Q: The target is a glycosyltransferase family 2 protein from Bacillota, possibly a single domain of it: MSENKEPLVTTVITTYKRKPEIVKRALDSIVGQTYDNIEIFVVNDCPTDKKLIEDLKNMIASSSGDRTVHYIVVEKNGGACRARNIALEKAKGKYFACLDDDDEWLPKKIELQVRALEEHPDAVIAYCNAVIRYADIGKETVRFNKKTK

The starting antibody Fv, with its heavy (H:) and light (L:) chains each numbered sequentially, is: VH: QVHLVQSGSELKKPGASVKVSCKASGYNTSGLDIKWVRQAPGQGLEWMGWIKFYDGKPAYAQGFTGRFVFSLDTSVDTAFLEISSLKTEDTGIYYCATRDYKVGDNKYYFTAALTVWGRGTLVTVSS VL: QSVLTQPPSASGTPGQSVNISCSGSSSKFRNRRIYWYQQLPGTAPKLLIYRNNERPSGVPDRFSGSKSDTSASLAISGLRSEDEADYYCATLDRISQRDLFGGGTKLTVL

Modelled complex:
């Protein structure tokens, strides 16, 4: 029995003191991707605002569709890079992609970027909100300076 | 665990209105989407739309954008389906359904599958 | 625009196996996750299979699901009289968050 699954893509939204409605727009754009095999991390970098923690949880529950969403509240504030690294250490995907909490992706973003990476297995594409190749020998956040239009 | 309790059966005449209730109870009800499904006699399941507790905003499937209104009373965690100007073809069982989700170690697992169903409310419209 | 097509009926004898098919006409079907619901007479539907082939706790392992790019299948092995029910496949459009149900398959156990 052999089934080829599309490679898993880990996606991350990090957020700090952001209105849930703004984060929702970013999350909805990942949930709505045409690419199937996605896991989603939402990392809340504000552990002290209990109301925001709960409001984000309820928004995520309402917006997740059929996606696996991991909601993480950090133990203490450490900034966006540290928050992304928390998700990276838990990531199971072959590829890793970050989305800013106030931005959104077009519906085919992940599908097209994974296709390009699979066709060029030694290439790494990194730009603002880009999918990056995830090396097995080290689980570090990697951003490579290669632009596409 | 989430439970949905629906109101009892209704017998109505054409032209009347009906309001079916669906009370949600259990853990973290504020994140639920209440989905409405119709089943006419001897027919299959028919998606009507949903309303989200998070923002109270309804969405309707095509064919359900007129006489059908979803609403919420968040003070009692209850969703409502109101059908106005009832027609005999509105006869059927109306289900509310939602998904449950798991909570543990800041992990939330969701599925699109409707894991929690109300028992259904039979609405009969006859002269 | 996706339509999920199921045969209107299926049948088998106790102890046999049956497959109930679910096919889509849209190119989007490849990326859809398919769910299966069982509706026993006079009851609300019950989730039987989720995410193409995963079984919730309490569903016997004689129920299984599979999916290809153009079709999905519910397999029921070791048929029993209590398996006589209507079976629905379903999916969710990720953009519109709209559920789609198949027309249902009435399974008769002879």
């Amino acid at each position: 029995m052999s089934e080829n699954k599309e490679p898993l893509v880990t996606t991350v939204i990090t957020t700090y003191k952001r209105k849930p409605e703004i984060v929702k727009r970013a999350l909805d754009s990942i949930v709505g991707q045409t690419y199937d095999n996605i896991e989603i991390f939402v990392v809340n970098d504000c552990p002290t605002d209990k109301k925001l923690i709960e409001d984000l949880k309820n928004m995520i529950a309402s917006s997740s569709g059929d996606r696996t969403v991991h909601y993480i509240v950090v133990e203490k504030n450490g900034g966006a890079c540290r928050a992304r690294n928390i998700a990276l250490e838990k990531a199971k995907g072959k590829y890793f992609a970050c989305l800013d909490d106030d931005d959104e992706w077009l519906p085919k973003k992940i599908e097209l970027q994974v296709r390009a990476l699979e066709e060029h297995p030694d290439a790494v594409i990194a730009y603002c909100n880009a999918v990056i190749r995830y090396a097995d020998i080290g689980k570090e956040t990697v951003r490579f300076n290669k632009k596409t239009k | 665990q989430v439970h949905l309790v629906q109101s009892g059966s209704e017998l109505k005449k054409p032209g009347a209105s009906v309001k079916v209730s669906c009370k949600a109870s259990g853990y973290n009800t504020s994140g639920l989407d209440i989905k409405w499904v119709r089943q006419a006699p001897g027919q299959g399941l028919e998606w009507m739309g949903w309303i989200k507790f998070y923002d109270g905003k309804p969405a309707y499937a095509q064919g359900f954008t007129g006489r059908f209104v979803f609403s919420l009373d968040t003070s009692v965690d209850t969703a409502f389906l109101e059908i106005s100007s009832l027609k005999t073809e509105d006869t059927g069982i109306y289900y509310c359904a939602t998904r449950d989700y798991k909570v543990g170690d800041n992990k939330y697992y969701f599925t699109a599958a409707l894991t929690v169903w109300g028992r259904g409310t039979l609405v009969t419209v006859s002269s | 625009q996706s339509v999920l097509t199921q045969p209107p009926s299926a049948s088998g004898t106790p102890g046999q196996s049956v497959n109930i098919s679910c096919s889509g006409s849209s190119s989007k079907f490849r990326n859809r996750r398919i769910y299966w619901y069982q509706q026993l007479p006079g009851t609300a539907p019950k989730l039987l299979i989720y995410r193409n082939n995963e079984r919730p706790s309490g569903v016997p392992d004689r129920f299984s699901g599979s999916k290809s790019d153009t079709s999905a299948s519910l397999a029921i092995s070791g048929l029993r009289s209590e398996d006589e029910a209507d079976y629905y496949c379903a999916t969710l459009d990720r953009i519109s968050q709209r559920d789609l149900f198949g027309g249902g398959t009435k399974l008769t156990v002879l």

A: None of these binders has been made or tested; structures and binding effects alike are predictions.

Q: Is H:p.Lys52Asn + H:p.Asn106Phe bad news for binding?

A: Yes, predicted binding suffers, so the starting Fv remains the working design. The shorter H:Asn52 loses lysine's hydrogen bond to the backbone of target Ser62, and H:Asp33 loses its bond to that serine too. H:Phe106 settles against target Val73, apparently without compensating.

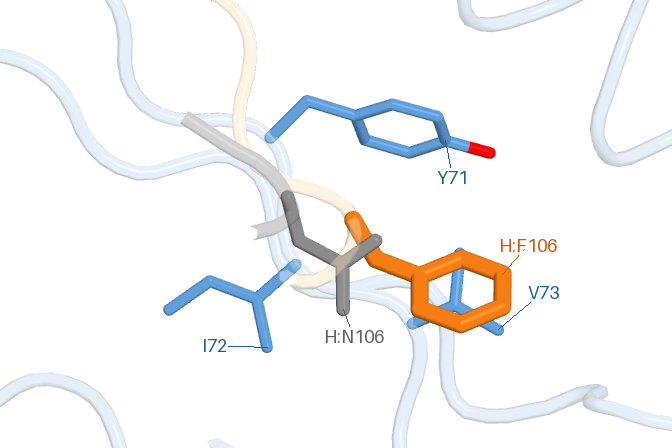
H:p.Asn106Phe beside target Tyr71, Ile72 and Val73, with the old side chain gray, the new one orange and the target blue. These views use one predicted model apiece and draw its polar contacts as dashes; the discussion ignores those that don't recur across predictions.

Q: Does H:p.Lys107Val + H:p.Ala112Lys show enhanced affinity over the working design?

A: No, predicted affinity is comparable, and neither is kept. H:Val107 meets target Ile72, and H:Lys112 trades alanine's contact with target Asp66 for a bond to the Ala61 backbone. CDR-H3 gains backbone bonds to target Val69 and Tyr71, but H:Arg99 loses its bonds to Ala61 and Ser64, so the changes may cancel.

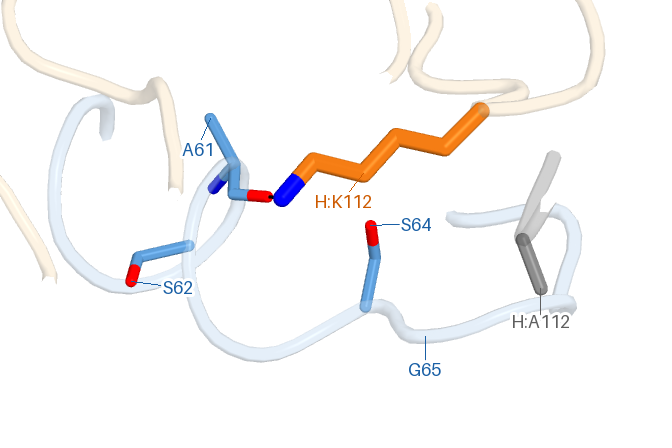
H:p.Ala112Lys near target Ala61, Ser62, Ser64 and Gly65, with the old binder overlaid on the new pose.

Q: Does H:p.Gly31Ala push affinity up or down?

A: Neither, the predictions suggest, and glycine stays. Both residues only graze target Asn58, Ala61 and Ser62 from CDR-H1. H:Asp33 loses its bond to Ser62 at no evident cost.

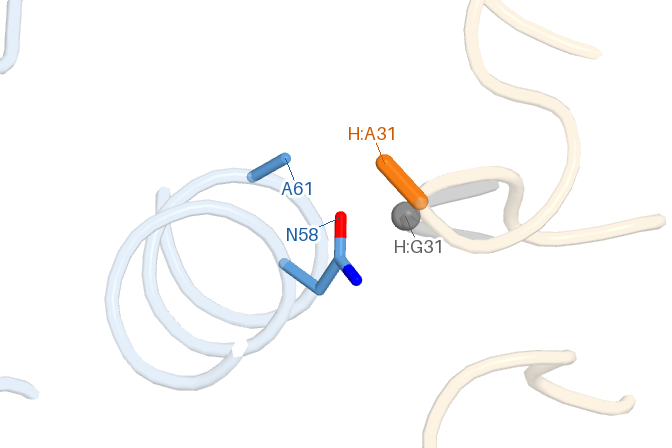
H:p.Gly31Ala beside target Asn58 and Ala61.

Q: Say we introduce H:p.Tyr109Thr + L:p.Arg32Tyr + L:p.Gln97Arg. Gain, loss, or no real change?

A: A predicted gain, and this becomes the working design. In CDR-L3, L:Gln97 hardly reached the target, whereas the longer, positive L:Arg97 forms a salt bridge and a backbone bond with target Asp28 and lies against Val31. H:Thr109 makes only light contact and L:Tyr32 nothing steady, but H:Tyr108 and H:Phe110 now pair backbone to backbone with target Tyr71 and Val69. No single substitution can take the credit.

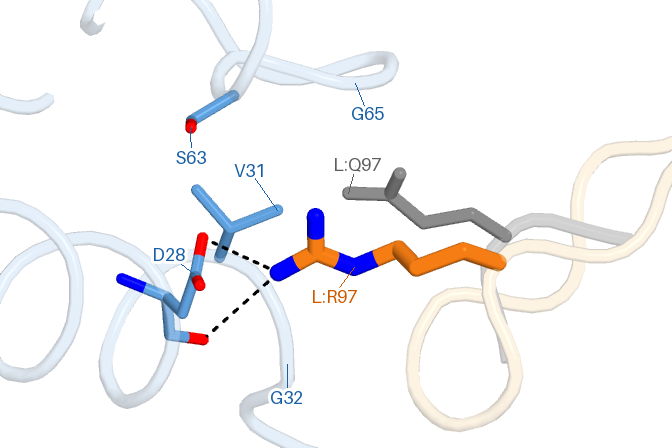
L:p.Gln97Arg among target Asp28, Val31, Gly32, Ser63 and Gly65.

Q: Does H:p.Tyr54Trp + H:p.Asn106Pro + L:p.Arg94Thr spell trouble for binding?

A: Yes, predicted binding falls sharply, and the variant is dropped. H:Trp54 spreads onto target Pro20, Glu21 and Lys24, and H:Pro106 rests on His70 and Ile72. However, neutral L:Thr94 gives up arginine's salt bridges to target Asp36 and Asp66, and H:Lys52 loses its Ser62 bond. Those losses may contribute, as may proline's constraint on CDR-H3.

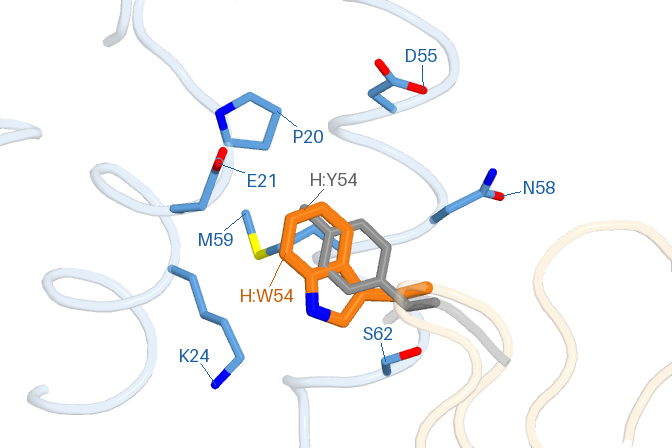
H:p.Tyr54Trp among target Pro20, Glu21, Lys24, Asn58, Met59 and Ser62.

Q: Is affinity enhanced with L:p.Tyr35Asn?

A: No, predicted affinity is diminished, so tyrosine stays. It only brushed target Asp66, and asparagine makes no steady contact. So small a change explains little; the ring may support neighbouring loops.

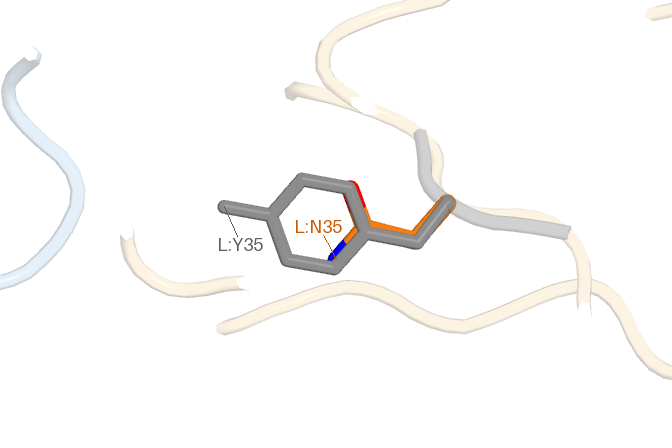
L:p.Tyr35Asn, with the old binder overlaid on the new pose and no target residue close enough to draw.

Q: Which way does H:p.Ser30Thr + H:p.Gly31Ala move affinity?

A: Down, in the prediction, and the pair is set aside. H:Thr30 gains a hydrogen bond to target Asn58, but H:Ala31 lacks the backbone bond to Ser62 that glycine makes in this working design. The exchange may be a poor one in this setting.

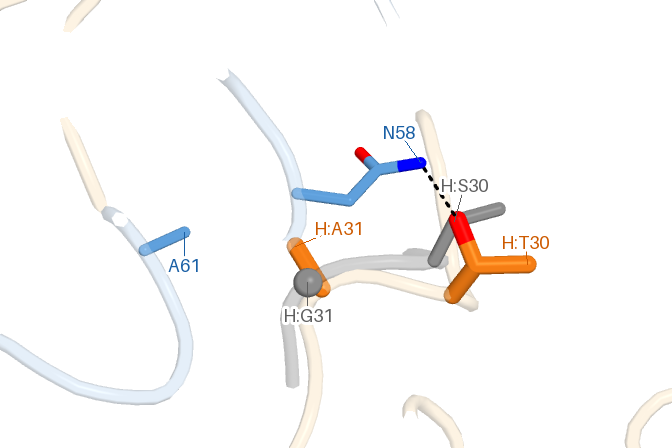
H:p.Ser30Thr + H:p.Gly31Ala beside target Asn58 and Ala61.

Q: Suppose we put in H:p.Phe110Leu. Gain, loss, or no real change?

A: No real predicted change, and phenylalanine stays. Leucine gives up the ring's packing against target Ile60, Ala61 and Val69 but keeps the backbone bond to Val69. H:Ser30 gains contact with target Asn58, and H:Tyr101 bonds to the Ala61 backbone. The ring seems dispensable here.

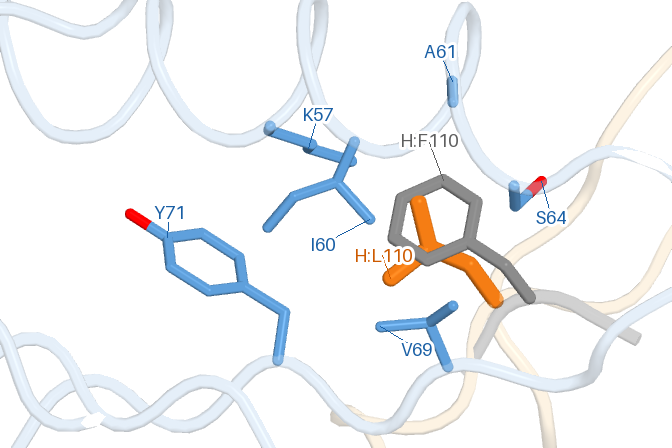
H:p.Phe110Leu among target Ile60, Ala61, Ser64, Val69 and Tyr71.

Q: Is H:p.Asn106Tyr + L:p.Tyr35Phe bad news?

A: Yes, modelled binding weakens, and neither is kept. H:Tyr106 merely skims target Tyr71 and Ile72, and L:Phe35 skims Asp66, much like their predecessors. The cost may lie elsewhere, since H:Lys52 and L:Asn31 lose their bonds to the backbones of target Ser62 and Thr34, respectively.

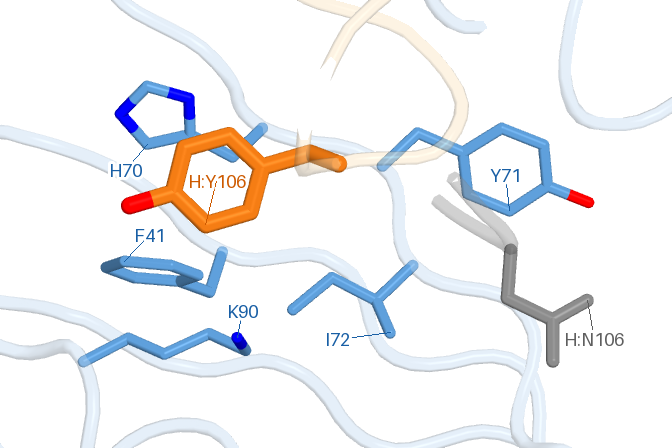
H:p.Asn106Tyr near target His70, Tyr71 and Ile72, with the old binder overlaid on the new pose.

Q: Does H:p.Gly31Ala + H:p.Tyr101Pro + H:p.Phe110Leu bind more tightly than the working design?

A: No, predicted affinity is greatly diminished, and the variant is discarded. The backbone bonds to target Ser62, Val69 and Tyr71, from H:Gly31, H:Phe110 and H:Tyr108, all disappear, and H:Pro101 scarcely reaches Ala61, where tyrosine rested. The alanine and leucine were each tolerated alone, the alanine in the starting Fv, so proline distorting CDR-H3 is a plausible but unproven cause.

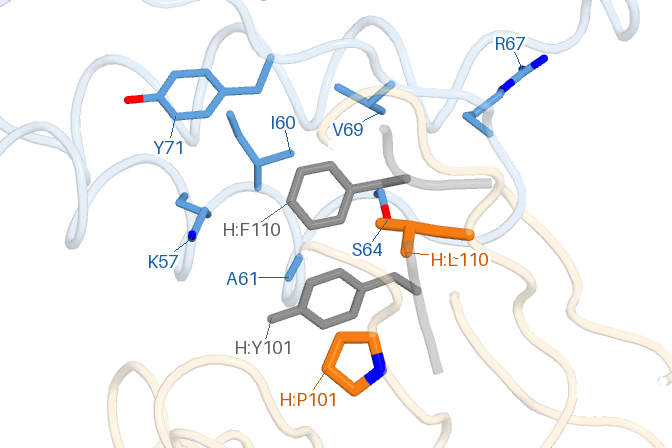
H:p.Tyr101Pro + H:p.Phe110Leu near target Lys57, Ile60, Ala61, Val69 and Tyr71.

Q: Does H:p.Tyr101Asp + L:p.Leu92Pro + L:p.Arg94Lys send affinity up or down?

A: Neither way in the prediction, so the working design stands. H:Asp101 leaves target Ala61, L:Pro92 loses most of leucine's contact with Gly65 and Asp66, and L:Lys94 loses both salt bridges while staying near the like-charged Arg67. The bridge from L:Arg97 to target Asp28 goes too. The contacts do not explain why so much loss is tolerated.

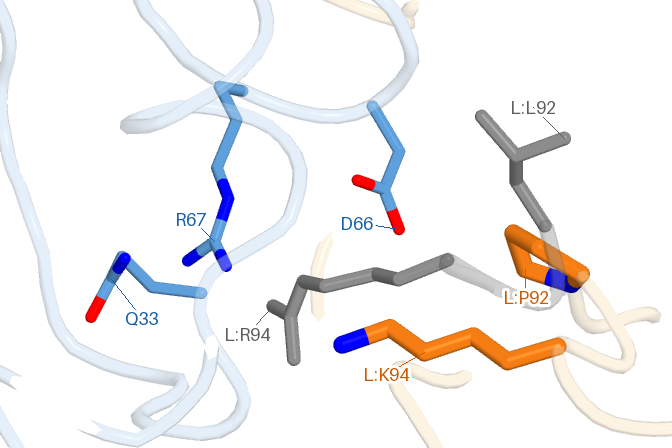
L:p.Leu92Pro + L:p.Arg94Lys near target Gln33, Asp66 and Arg67, with the old binder overlaid on the new pose.

Q: Say we make H:p.Phe110Ser + L:p.Asn53Ser + L:p.Arg97Tyr. Gain, loss, or no real change?

A: No real change is predicted, and none is adopted. H:Ser110 bonds to the backbone of target Gly65 instead of Val69. H:Tyr108 loses its Tyr71 bond but covers target Ile60 and Ala61, perhaps standing in for the missing ring. L:Ser53 loses a faint contact with target Glu3, and L:Tyr97 forfeits the Asp28 salt bridge, which again looks nonessential.

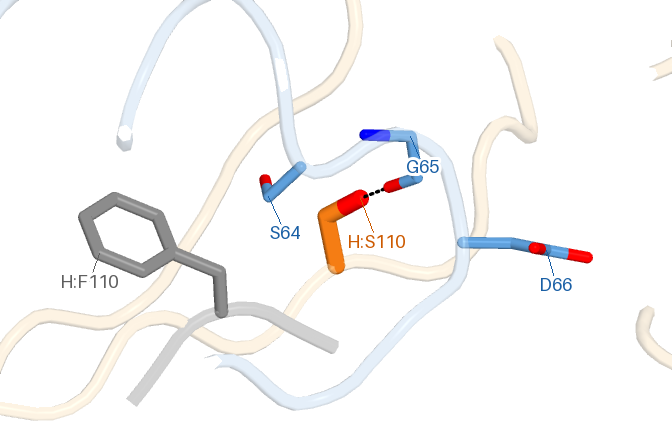
H:p.Phe110Ser near target Ser64, Gly65 and Asp66, with the old binder overlaid on the new pose.

Q: Does binding suffer with H:p.Tyr101Val + H:p.Phe110Val + L:p.Arg94Lys?

A: Yes, severely in the prediction, and the variant is dropped. The original residues engaged target Ile60, Ala61, Val69, Asp36 and Asp66, but this complex cannot be placed reliably, so its new contacts are unknown. Each position has tolerated a change before; shrinking both CDR-H3 rings while replacing the arginine may be too much at once.

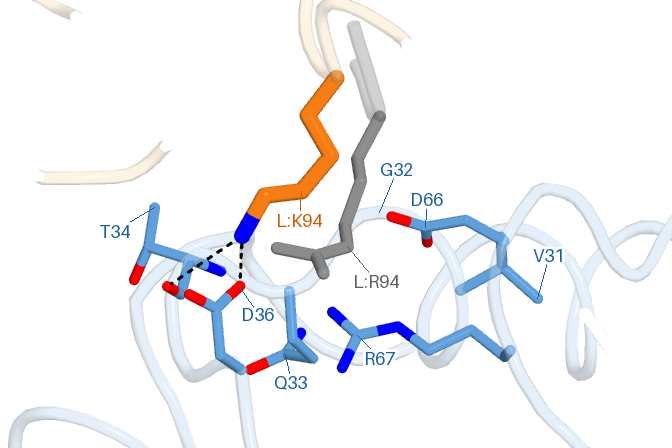
L:p.Arg94Lys near target Asp36, Asp66 and Arg67.

Q: Does H:p.Gly31Ala + H:p.Phe53Arg show enhanced affinity?

A: Yes, predicted affinity is enhanced, making this the working design. In CDR-H2, H:Arg53 reaches target Asn58, where phenylalanine had no steady contact. H:Ser30 gains bonds to target Glu54 and Lys57, and H:Asp33 closes against Ser62. The bonds from positions H:31 and H:52 to Ser62 go, as does that from L:Asn31 to target Thr34. Alanine has not helped before, which points to the arginine or the combination.

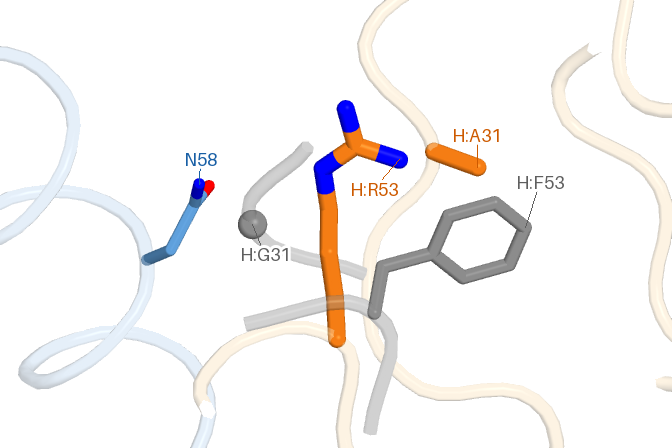
H:p.Gly31Ala + H:p.Phe53Arg near target Asn58, with the old binder overlaid on the new pose.

Q: Is it up or down for H:p.Asn106Trp + H:p.Lys107Tyr + L:p.Arg33Thr?

A: Down, as modelled, and none is retained. H:Trp106 only preserves the packing and backbone bond that asparagine now has with target Val73. H:Tyr107 keeps target Ile72 but loses His70. L:Thr33 gives up a salt bridge to target Asp36 and a bond to the Asp66 backbone, with little in return. Any of these could contribute.

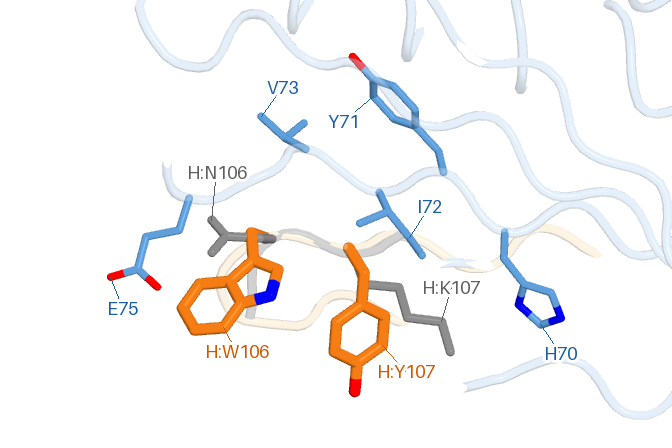
H:p.Asn106Trp + H:p.Lys107Tyr along target His70, Tyr71, Ile72, Val73 and Glu75.

Q: Suppose we introduce L:p.Arg33Pro. Gain, loss, or no real change?

A: A predicted gain, and it enters the working design. Proline surrenders the same two polar contacts but sits snugly against target Asp66, which threonine only grazed. H:Ala112 and L:Ile95 lose contact with target Asp66 and Gly32, respectively. The contacts alone hardly explain the gain; proline may hold CDR-L1 in a favorable shape.

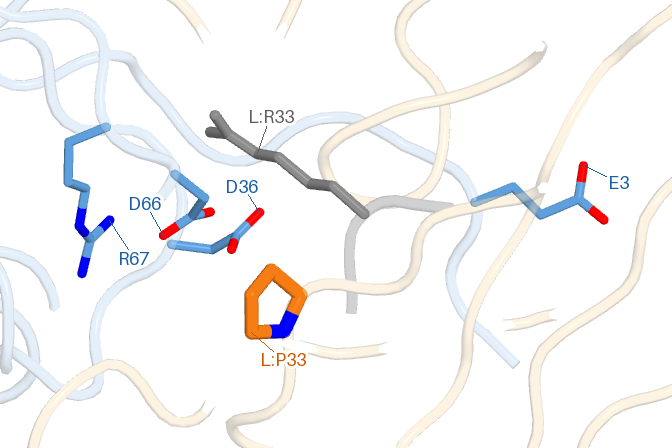
L:p.Arg33Pro near target Glu3, Asp36, Asp66 and Arg67.

Q: Is H:p.Asp33Tyr + H:p.Arg53Thr + H:p.Tyr101Trp bad news for binding?

A: Yes, predicted binding drops steeply, and the working design stands. H:Asp33 bonded to both the side chain and backbone of target Ser62, whereas bulky tyrosine only brushes Ala61. H:Thr53 and H:Trp101 lose what little contact their predecessors had. H:Ser30 loses its bond to target Lys57, and H:Lys107 leaves His70 and nears the like-charged Lys90. Disruption around Ser62 is a likely contributor, though it is not isolated.

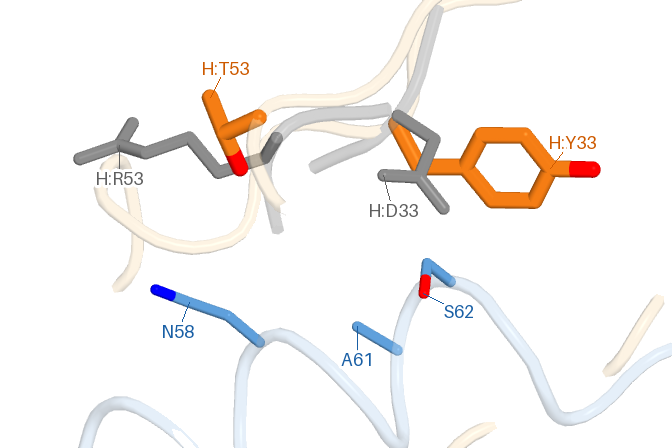
H:p.Asp33Tyr + H:p.Arg53Thr near target Asn58, Ala61 and Ser62.

Q: Which design comes out best overall?

A: The one carrying H:p.Gly31Ala + H:p.Phe53Arg + H:p.Tyr109Thr + L:p.Arg32Tyr + L:p.Arg33Pro + L:p.Gln97Arg. It is predicted to bind far better than the start, with a confidently modelled interface: VH: QVHLVQSGSELKKPGASVKVSCKASGYNTSALDIKWVRQAPGQGLEWMGWIKRYDGKPAYAQGFTGRFVFSLDTSVDTAFLEISSLKTEDTGIYYCATRDYKVGDNKYTFTAALTVWGRGTLVTVSS VL: QSVLTQPPSASGTPGQSVNISCSGSSSKFRNYPIYWYQQLPGTAPKLLIYRNNERPSGVPDRFSGSKSDTSASLAISGLRSEDEADYYCATLDRISRRDLFGGGTKLTVL

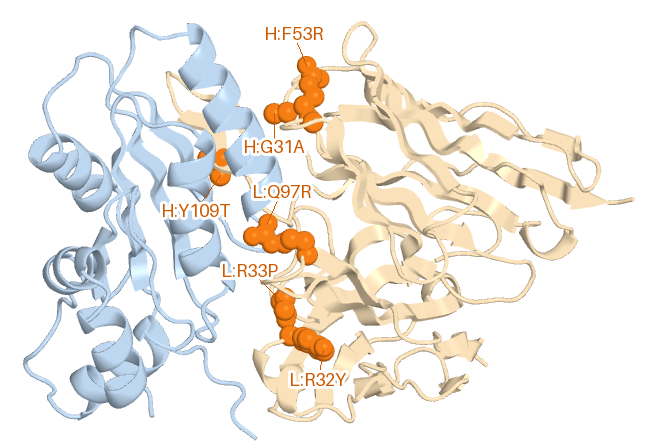
The whole final complex, with the target pale blue, the binder pale orange and side chains that differ from the start as orange spheres.

Q: What does this target want from a binder?

A: The predictions favor compact polar residues along the target helix from Lys57 to Ser64, with H:Ser30 bonding to Lys57 and H:Asp33 to Ser62. The longer H:Arg99 bonds to target Ala61, Ser64 and Gly65, and aromatic H:Tyr54 covers Pro20, Asn58 and Met59.

They also favor CDR-H3 pairing with the target strand from Val69 to Val73 through the backbones of H:Asn106, H:Tyr108 and H:Phe110, while H:Thr109 bonds to His70. Position H:110 tolerates leucine.

In the light chain, they favor L:Pro33 and L:Tyr35 against target Asp66. Arginines at L:94 and L:97 complement target Asp36, Asp66 and Asp28, although those salt bridges can be lost without a predicted penalty.

Asparagine at L:35 is best avoided. Aromatics or proline at H:106, tyrosine at H:33, and proline, valine or tryptophan at H:101 also deserve caution: all appear only in variants predicted to bind worse, though always alongside other substitutions.